Side-chain requirements of a nanobody modelled against a Streptomyces N-acetyltransferase

The target is a GNAT family N-acetyltransferase from Streptomyces, and the site is a patch of β-strands and neighbouring loops.

Target sequence: MEIRKGSAADIPAIVGLFDGAMEWLVSQGRTGQWGERPWSQRPRAVAMVEEYVAKGVPWIAETDGIPVGTLTLSEGPGSYVEPAGEPERYVHLLAARHGSGAGAALLAHAVQETRRAGIPLLRVDCYAGDDGKLVAFYEANGFVRTEAFIGPDGVWPGQVLARRV

Starting nanobody: QVQLQESGGGLVQPGGSLRLSCAASGFTFSDYSMSWVRQAPGEGREWVSVISWDGDRTYYVDSVKGRFTIARDNVKNTLYLLMDSLKSDDTAVYYCAKATKPSKSGSPLYWGQGTQVTVSS

Computed backbone of the complex, before any changes:
């Protein structure tokens, strides 16, 4: 598995990874995180990906030249979360092919990039539904819970997590 | 100044019922999503339920679906949690929480003081 710096040219692959991850979630009866409709068919979802990629640094995990995961690393959260009040890096748009191990590998890479920048704080946020399954994934990767938030739809349960690096 | 005052907690046997209330003041209650969050001893805070500003949409954690009901009264500025079929695993401090921004954007939370619910046999 190789992790490379991406660009705007990778946006179709990034959206495709979200479509695939969402299809897997739906097959498990989990529709609260990202809904049921493919992001490639949702202009607002594509525009959101474009915005994060433009403001941050996308990273692509590949196996045999095939994208299997992505995240975008930026300098702060979206507007739904207060900035940390100190320099930080923030993970956005984490998606990985189920069973690939790319999610954990990309987080380890984000830790390394944060250290190289001399920044001591790495944060992320996620859907806190499905009995906290995604929160538990981040906790297993060295993150600890901080504040809760409500997503833009007014009822989406969100959790911020932090890791000192 | 925002104030959230929870009440209605107490000691109850398994299978029992409680109604929690959260009296809200210091803001336009009907503009904000509201939620219940709980914390058991030695554990992190856990989402229980969220209700949109107008009451039309709700979320429940899977462990309470079918047993708990979130409701709001925008005339009385009061949030409710109706808890039925209580289990020992429901033992926690229950916090009323307010979105800090109006409902059209995601939002951090403002917390109440909490009310203790104890379910013991």

The site centres on target residues Ala148 to Gly158, where strands bearing Ile150 and Pro157 flank a loop containing Asp153, Gly154 and Val155. Target loops around Tyr80 and Gly129 complete it. The nanobody engages this surface through its three complementarity-determining regions (CDRs) and part of its framework. Numbering is sequential along each chain and follows no antibody scheme.

All structures and outcomes are computed rather than measured, reflecting how a structure prediction model rates each variant's interface. Mutations are always in the nanobody. Each variant is built on and compared with the current lead, initially the starting design.

1. The variant p.Ser33Asn/p.Gly106Ser enlarges two small residues. Ser33 in CDR1 hydrogen-bonds to the backbone of target Gly154, while Gly106 in CDR3 grazes target Tyr80 and Ile150 to Pro152. The variant ranks far lower than the starting design. The model cannot place it with confidence, so crowding at either position is only a possible explanation.

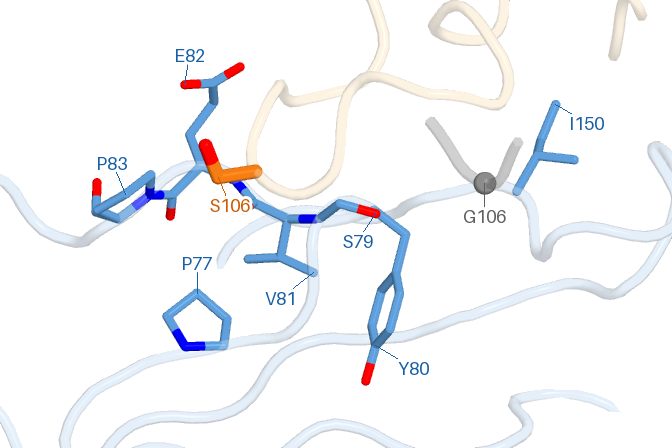
The p.Gly106Ser mutation near target Tyr80 and Ile150, overlaid on the starting pose, with the old residue gray, the new one orange and target residues blue. The close-ups each come from a single predicted structure, whose polar contacts are dashed; the discussion ignores those that don't recur across predictions.

2. In p.Ser33Gln/p.Pro108Phe, the same serine changes together with CDR3 Pro108, which rests against target Tyr80, Val81 and Glu82. By the model, binding is much less likely. No reliable pose emerges. Glutamine may be too long to reproduce the serine's hydrogen bond, and losing the proline ring may loosen CDR3.

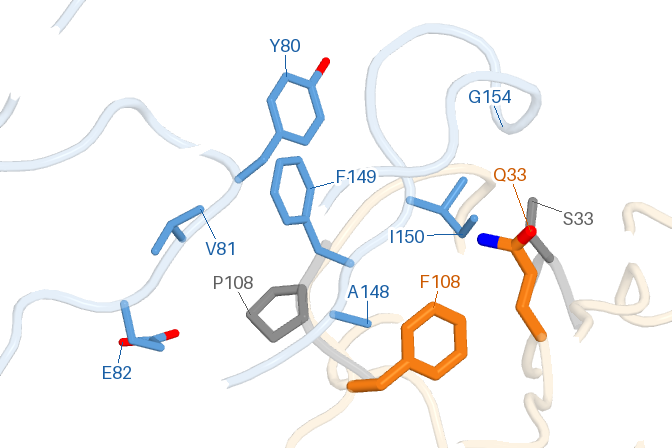
The p.Ser33Gln/p.Pro108Phe mutations with target Tyr80, Glu82, Ile150 and Gly154.

3. Two conservative exchanges make up p.Arg57Lys/p.Thr100Ser. Arg57 in CDR2 hydrogen-bonds to the backbone of target Asp153 and lies against target Val155, whereas Thr100 in CDR3 has no consistent contact. This variant ranks lower, and its placement is uncertain. Lysine keeps the charge but lacks arginine's flat, hydrogen-bonding guanidinium group, which may matter here, although an indirect effect of Ser100 on CDR3 cannot be excluded.

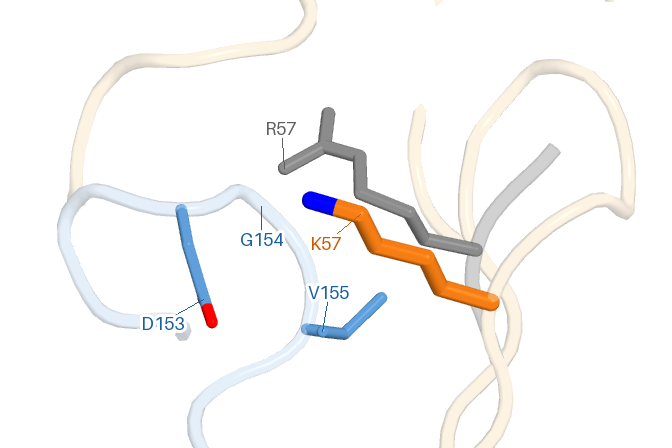
The p.Arg57Lys mutation beside target Asp153, Gly154 and Val155.

4. The pair p.Ser33His/p.Ser107Trp replaces two serines with aromatic residues. Ser33 bonds to target Gly154, and Ser107 in CDR3 shares a backbone-to-backbone hydrogen bond with target Ile150. The model ranks the result far lower and finds no dependable arrangement for the complex. Either ring could obstruct the close approach that these bonds require.

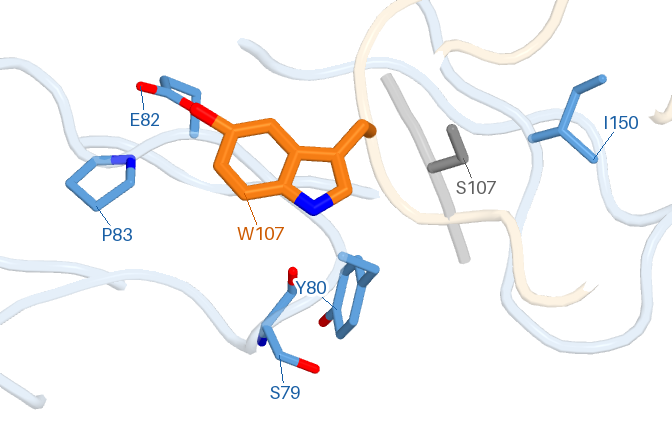
The p.Ser107Trp mutation with target Tyr80, Glu82 and Ile150.

5. With p.Arg57Pro/p.Ser107Gly, the changes fall on the arginine contacting target Asp153 and Val155 and the serine paired with target Ile150. Binding is predicted to be less likely, and the starting design remains the current lead. There is no trustworthy pose to inspect. Proline cannot donate arginine's hydrogen bond, a plausible cost, but this variant does not separate the two mutations.

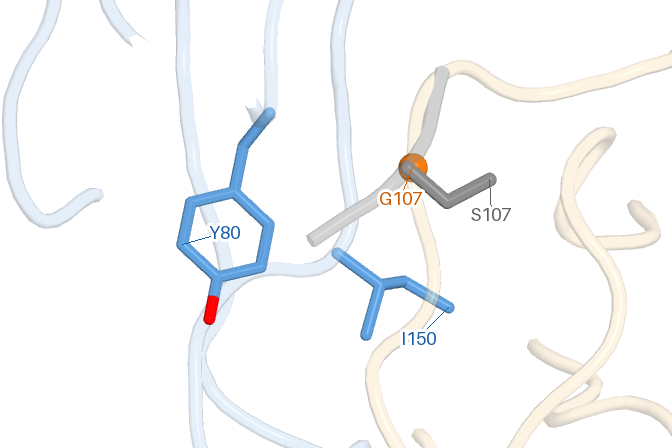
The p.Ser107Gly mutation near target Tyr80 and Ile150.

6. The single mutation p.Val50Ile adds one carbon to a CDR2 side chain that sits against target Ile150 and Val155. It ranks far higher and becomes the current lead. Ile50 keeps those contacts and also reaches target Pro157, while nanobody Tyr59 gains contact with target Val155. The longer branched side chain probably fills this hydrophobic patch more completely.

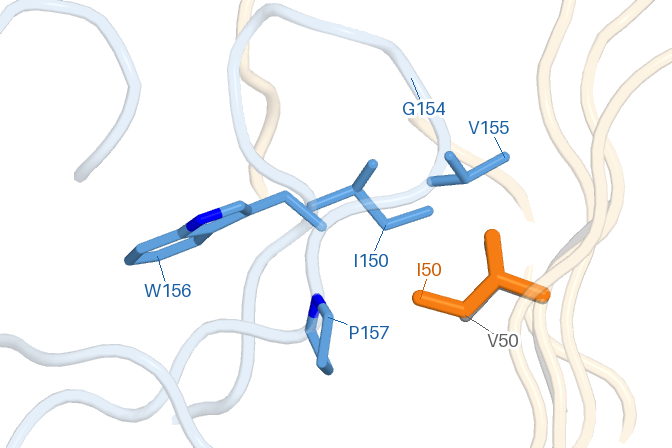
The p.Val50Ile mutation with target Ile150, Val155 and Pro157.

7. The combination p.Ile50Val/p.Arg57Pro shortens the residue touching target Ile150, Val155 and Pro157 and replaces the arginine bonded to target Asp153. Against the current lead it ranks far lower, with no well-defined pose. Returning to valine presumably gives up the packing just gained, and proline may add a penalty of its own.

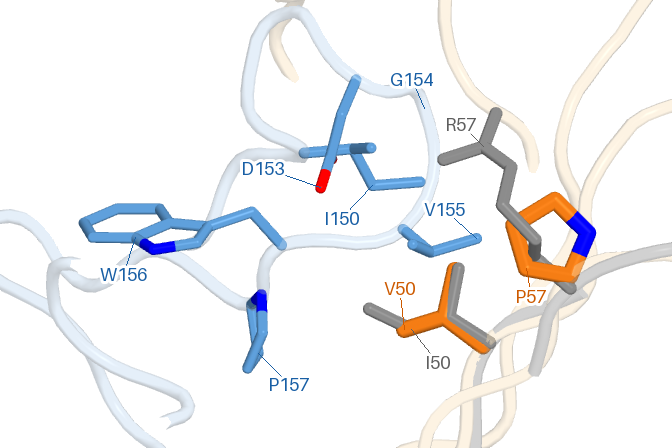
The p.Ile50Val/p.Arg57Pro mutations with target Ile150, Asp153, Val155 and Pro157.

8. In CDR3, p.Lys104Val replaces a lysine that only brushes target Pro152. The variant is less likely to bind, by the model. Valine makes the same marginal contact, but nanobody Trp47 and Ser107 lose their hydrogen bonds to target Gly158 and Ile150, respectively, and nanobody Asp62 no longer packs against target Asp131. The local contact does not explain the result; a β-branched residue may reshape CDR3 and shift the docking.

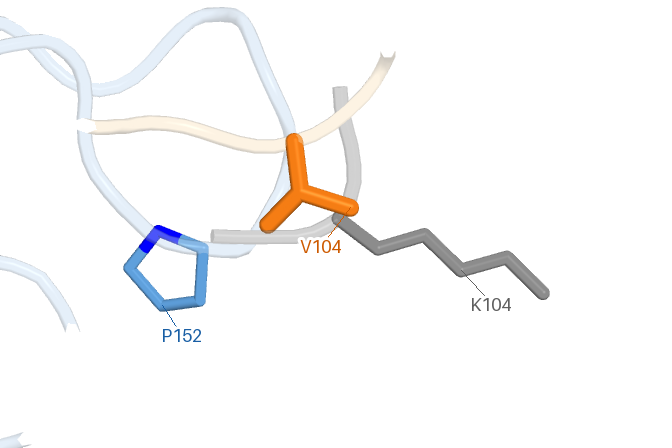
The p.Lys104Val mutation near target Pro152, with the earlier nanobody overlaid on the variant's pose.

9. The variant p.Ser33Leu/p.Pro108Asn alters the serine bonded to target Gly154 and the proline that, in the current lead, leans on target Tyr80. It ranks far lower. Leu33 contacts target Ile150, Gly154 and Val155 but forms no hydrogen bond, and Asn108 merely skims the target around Tyr80 and Ala148. The added nonpolar contact apparently fails to offset the lost bond, the lost proline packing, or both.

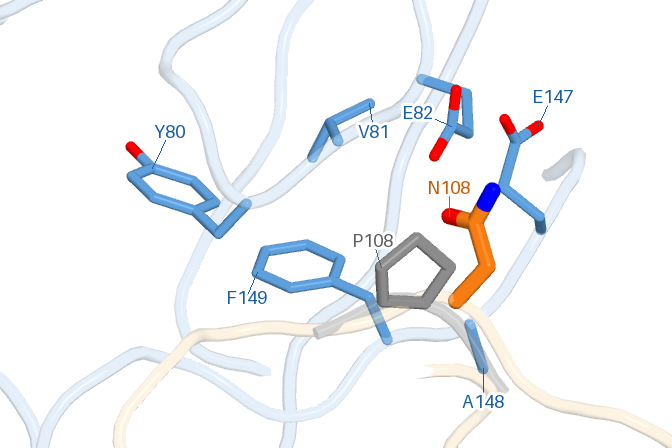
The p.Pro108Asn mutation with target Tyr80 to Glu82 and Glu147 to Phe149.

10. In p.Tyr59Trp/p.Ser107Gly, a CDR2 tyrosine lying across target Gly129, Val155 and Pro157 changes along with the serine paired to target Ile150. The variant ranks higher, and both mutations are carried forward. Trp59 packs only against target Pro157, Gly107 retains the backbone bond, and nanobody Pro108 loses its packing with target Tyr80. These contacts do not account for the gain. A broader ring against proline or a more pliable CDR3 backbone could contribute, but neither is tested alone.

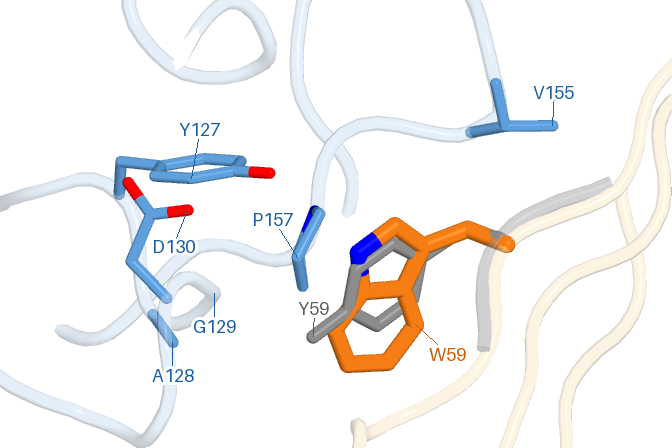
The p.Tyr59Trp mutation with target Gly129, Val155 and Pro157.

11. Both mutations in p.Ser105Phe/p.Gly107Ala lie in CDR3, where Ser105 lightly touches target Tyr80, Ile150 and Gly151, and Gly107 bonds to target Ile150. The model finds binding much less likely. Phe105 settles against target Tyr80 and Ala107 preserves the backbone bond, so the contacts offer no clear cause. Added bulk at either position may strain the loop.

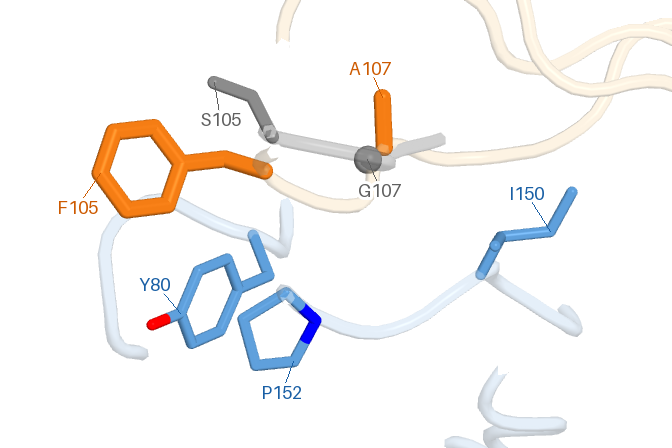
The p.Ser105Phe/p.Gly107Ala mutations with target Tyr80, Ile150 and Pro152.

12. The mutation p.Ser52Gln lengthens a CDR2 residue that scarcely reaches target Gly154 and Val155. This variant ranks higher and takes over as the current lead. Gln52 hydrogen-bonds to the backbone of target Asp153 and packs against target Val155, while nanobody Ser33 gains packing with target Ile150 and Gly154. Glutamine seems to span a gap that serine cannot, bringing its amide to the loop backbone.

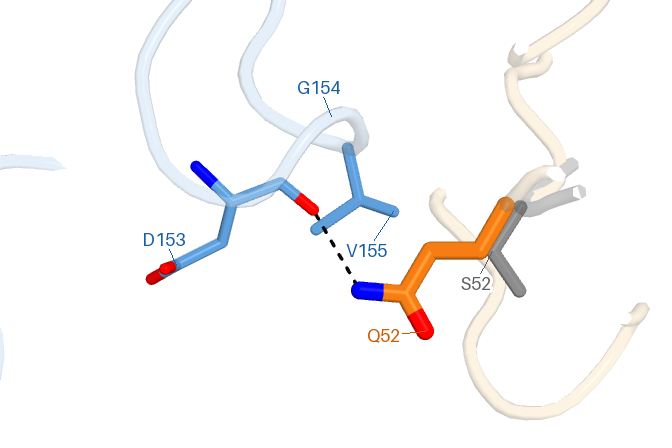
The p.Ser52Gln mutation beside target Asp153, Gly154 and Val155.

13. With p.Arg57Tyr, an aromatic ring replaces the arginine, which now forms a salt bridge with target Asp153 and lies against target Val155. The result ranks far lower. Tyr57 only grazes target Val155, and nanobody Lys104 also loses its contact with target Asp153. Removal of the charge pair is the likely cause, since a neutral ring cannot replace it.

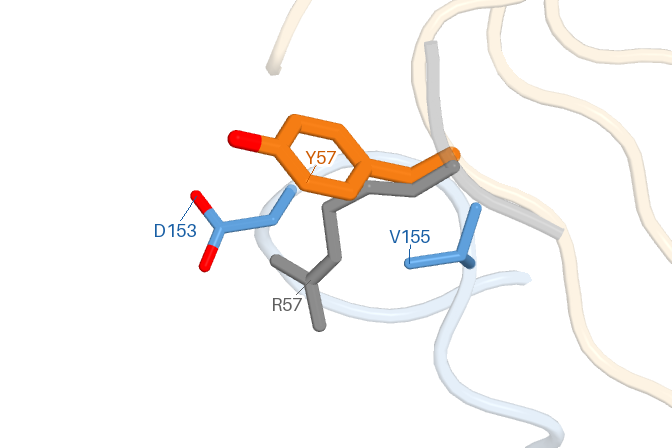
The p.Arg57Tyr mutation with target Asp153 and Val155.

14. The mutation p.Gln52Trp exchanges the glutamine that bonds to target Asp153 and touches target Val155. Predicted binding becomes much less likely. Trp52 lies along target Asp153 to Val155 without the hydrogen bond, and nanobody Ser33 and Lys104 lose packing with target Ile150 and Asp153, respectively. The position appears to reward a slender polar side chain with sufficient reach, whereas the indole may disturb its neighbours' fit.

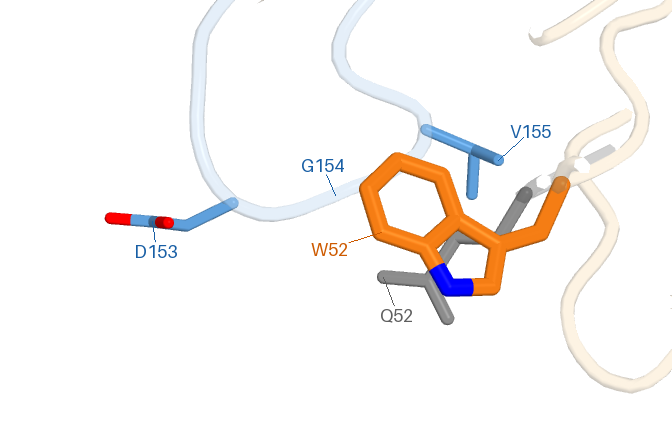
The p.Gln52Trp mutation beside target Asp153, Gly154 and Val155.

15. In p.Ser33Met, the only change is to the serine that nestles against target Ile150 and Gly154 and bonds to the latter's backbone. The variant ranks far lower and cannot be reliably positioned. Replacing this serine is thus enough to cause a large predicted loss. As with the earlier paired variants carrying asparagine, glutamine, histidine or leucine here, the result suggests a space suited to a small hydroxyl side chain.

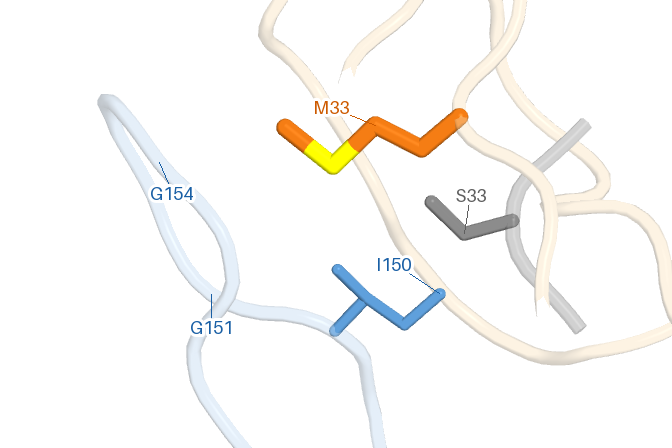
The p.Ser33Met mutation with target Ile150, Gly151 and Gly154.

16. The variant p.Ile50Trp/p.Gly106Trp introduces two indole rings. Ile50 contacts target Ile150, Val155 and Pro157, and Gly106 just touches target Ile150 and Gly151. By the model, this variant is far less likely to bind, and its pose is unresolved. Tryptophan may overfill the space that isoleucine occupies, crowd CDR3, or do both.

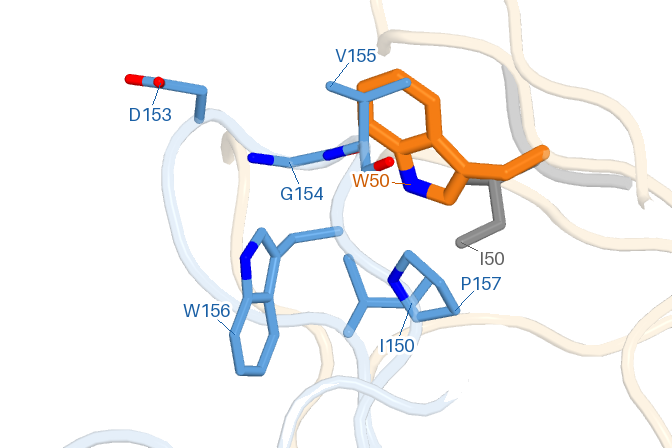
The p.Ile50Trp mutation, overlaid on the current lead's pose, with target Ile150, Val155 and Pro157.

The best design overall is variant 12, which carries p.Val50Ile/p.Ser52Gln/p.Tyr59Trp/p.Ser107Gly. It ranks far higher than the starting design, and its interface is predicted with confidence.

Final nanobody: QVQLQESGGGLVQPGGSLRLSCAASGFTFSDYSMSWVRQAPGEGREWVSIIQWDGDRTWYVDSVKGRFTIARDNVKNTLYLLMDSLKSDDTAVYYCAKATKPSKSGGPLYWGQGTQVTVSS

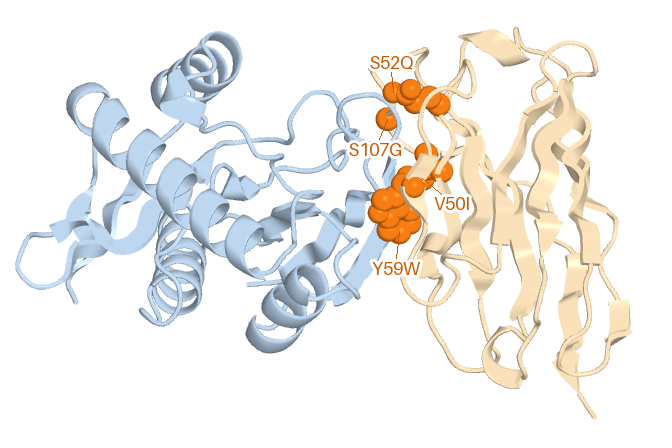
The whole final complex, with the target pale blue, the nanobody pale orange and side chains that differ from the start as orange spheres.

The predictions favor a binder that covers the hydrophobic patch of target Ile150, Val155 and Pro157 with closely fitted side chains. Isoleucine suits binder position 50 far better than valine. Binder Trp47, Ala99 and Leu109 also pack around target Ile150, although they are never varied. Binder Trp59, against target Pro157, and Gly107, bonded to the backbone of target Ile150, are favored as a pair.

At the target's Asp153 to Val155 loop, the predictions favor polar partners of matching length: a small serine at binder position 33 for the backbone of target Gly154, a longer glutamine at 52 for the backbone of target Asp153, and arginine at 57 for that aspartate's charge. They argue against larger residues at binder position 33, tryptophan at 52, tyrosine at 57 and valine at 104. Tryptophan at 50, added bulk at 105 to 107 and replacement of binder Pro108 also look unfavorable, though that evidence comes only from paired mutations.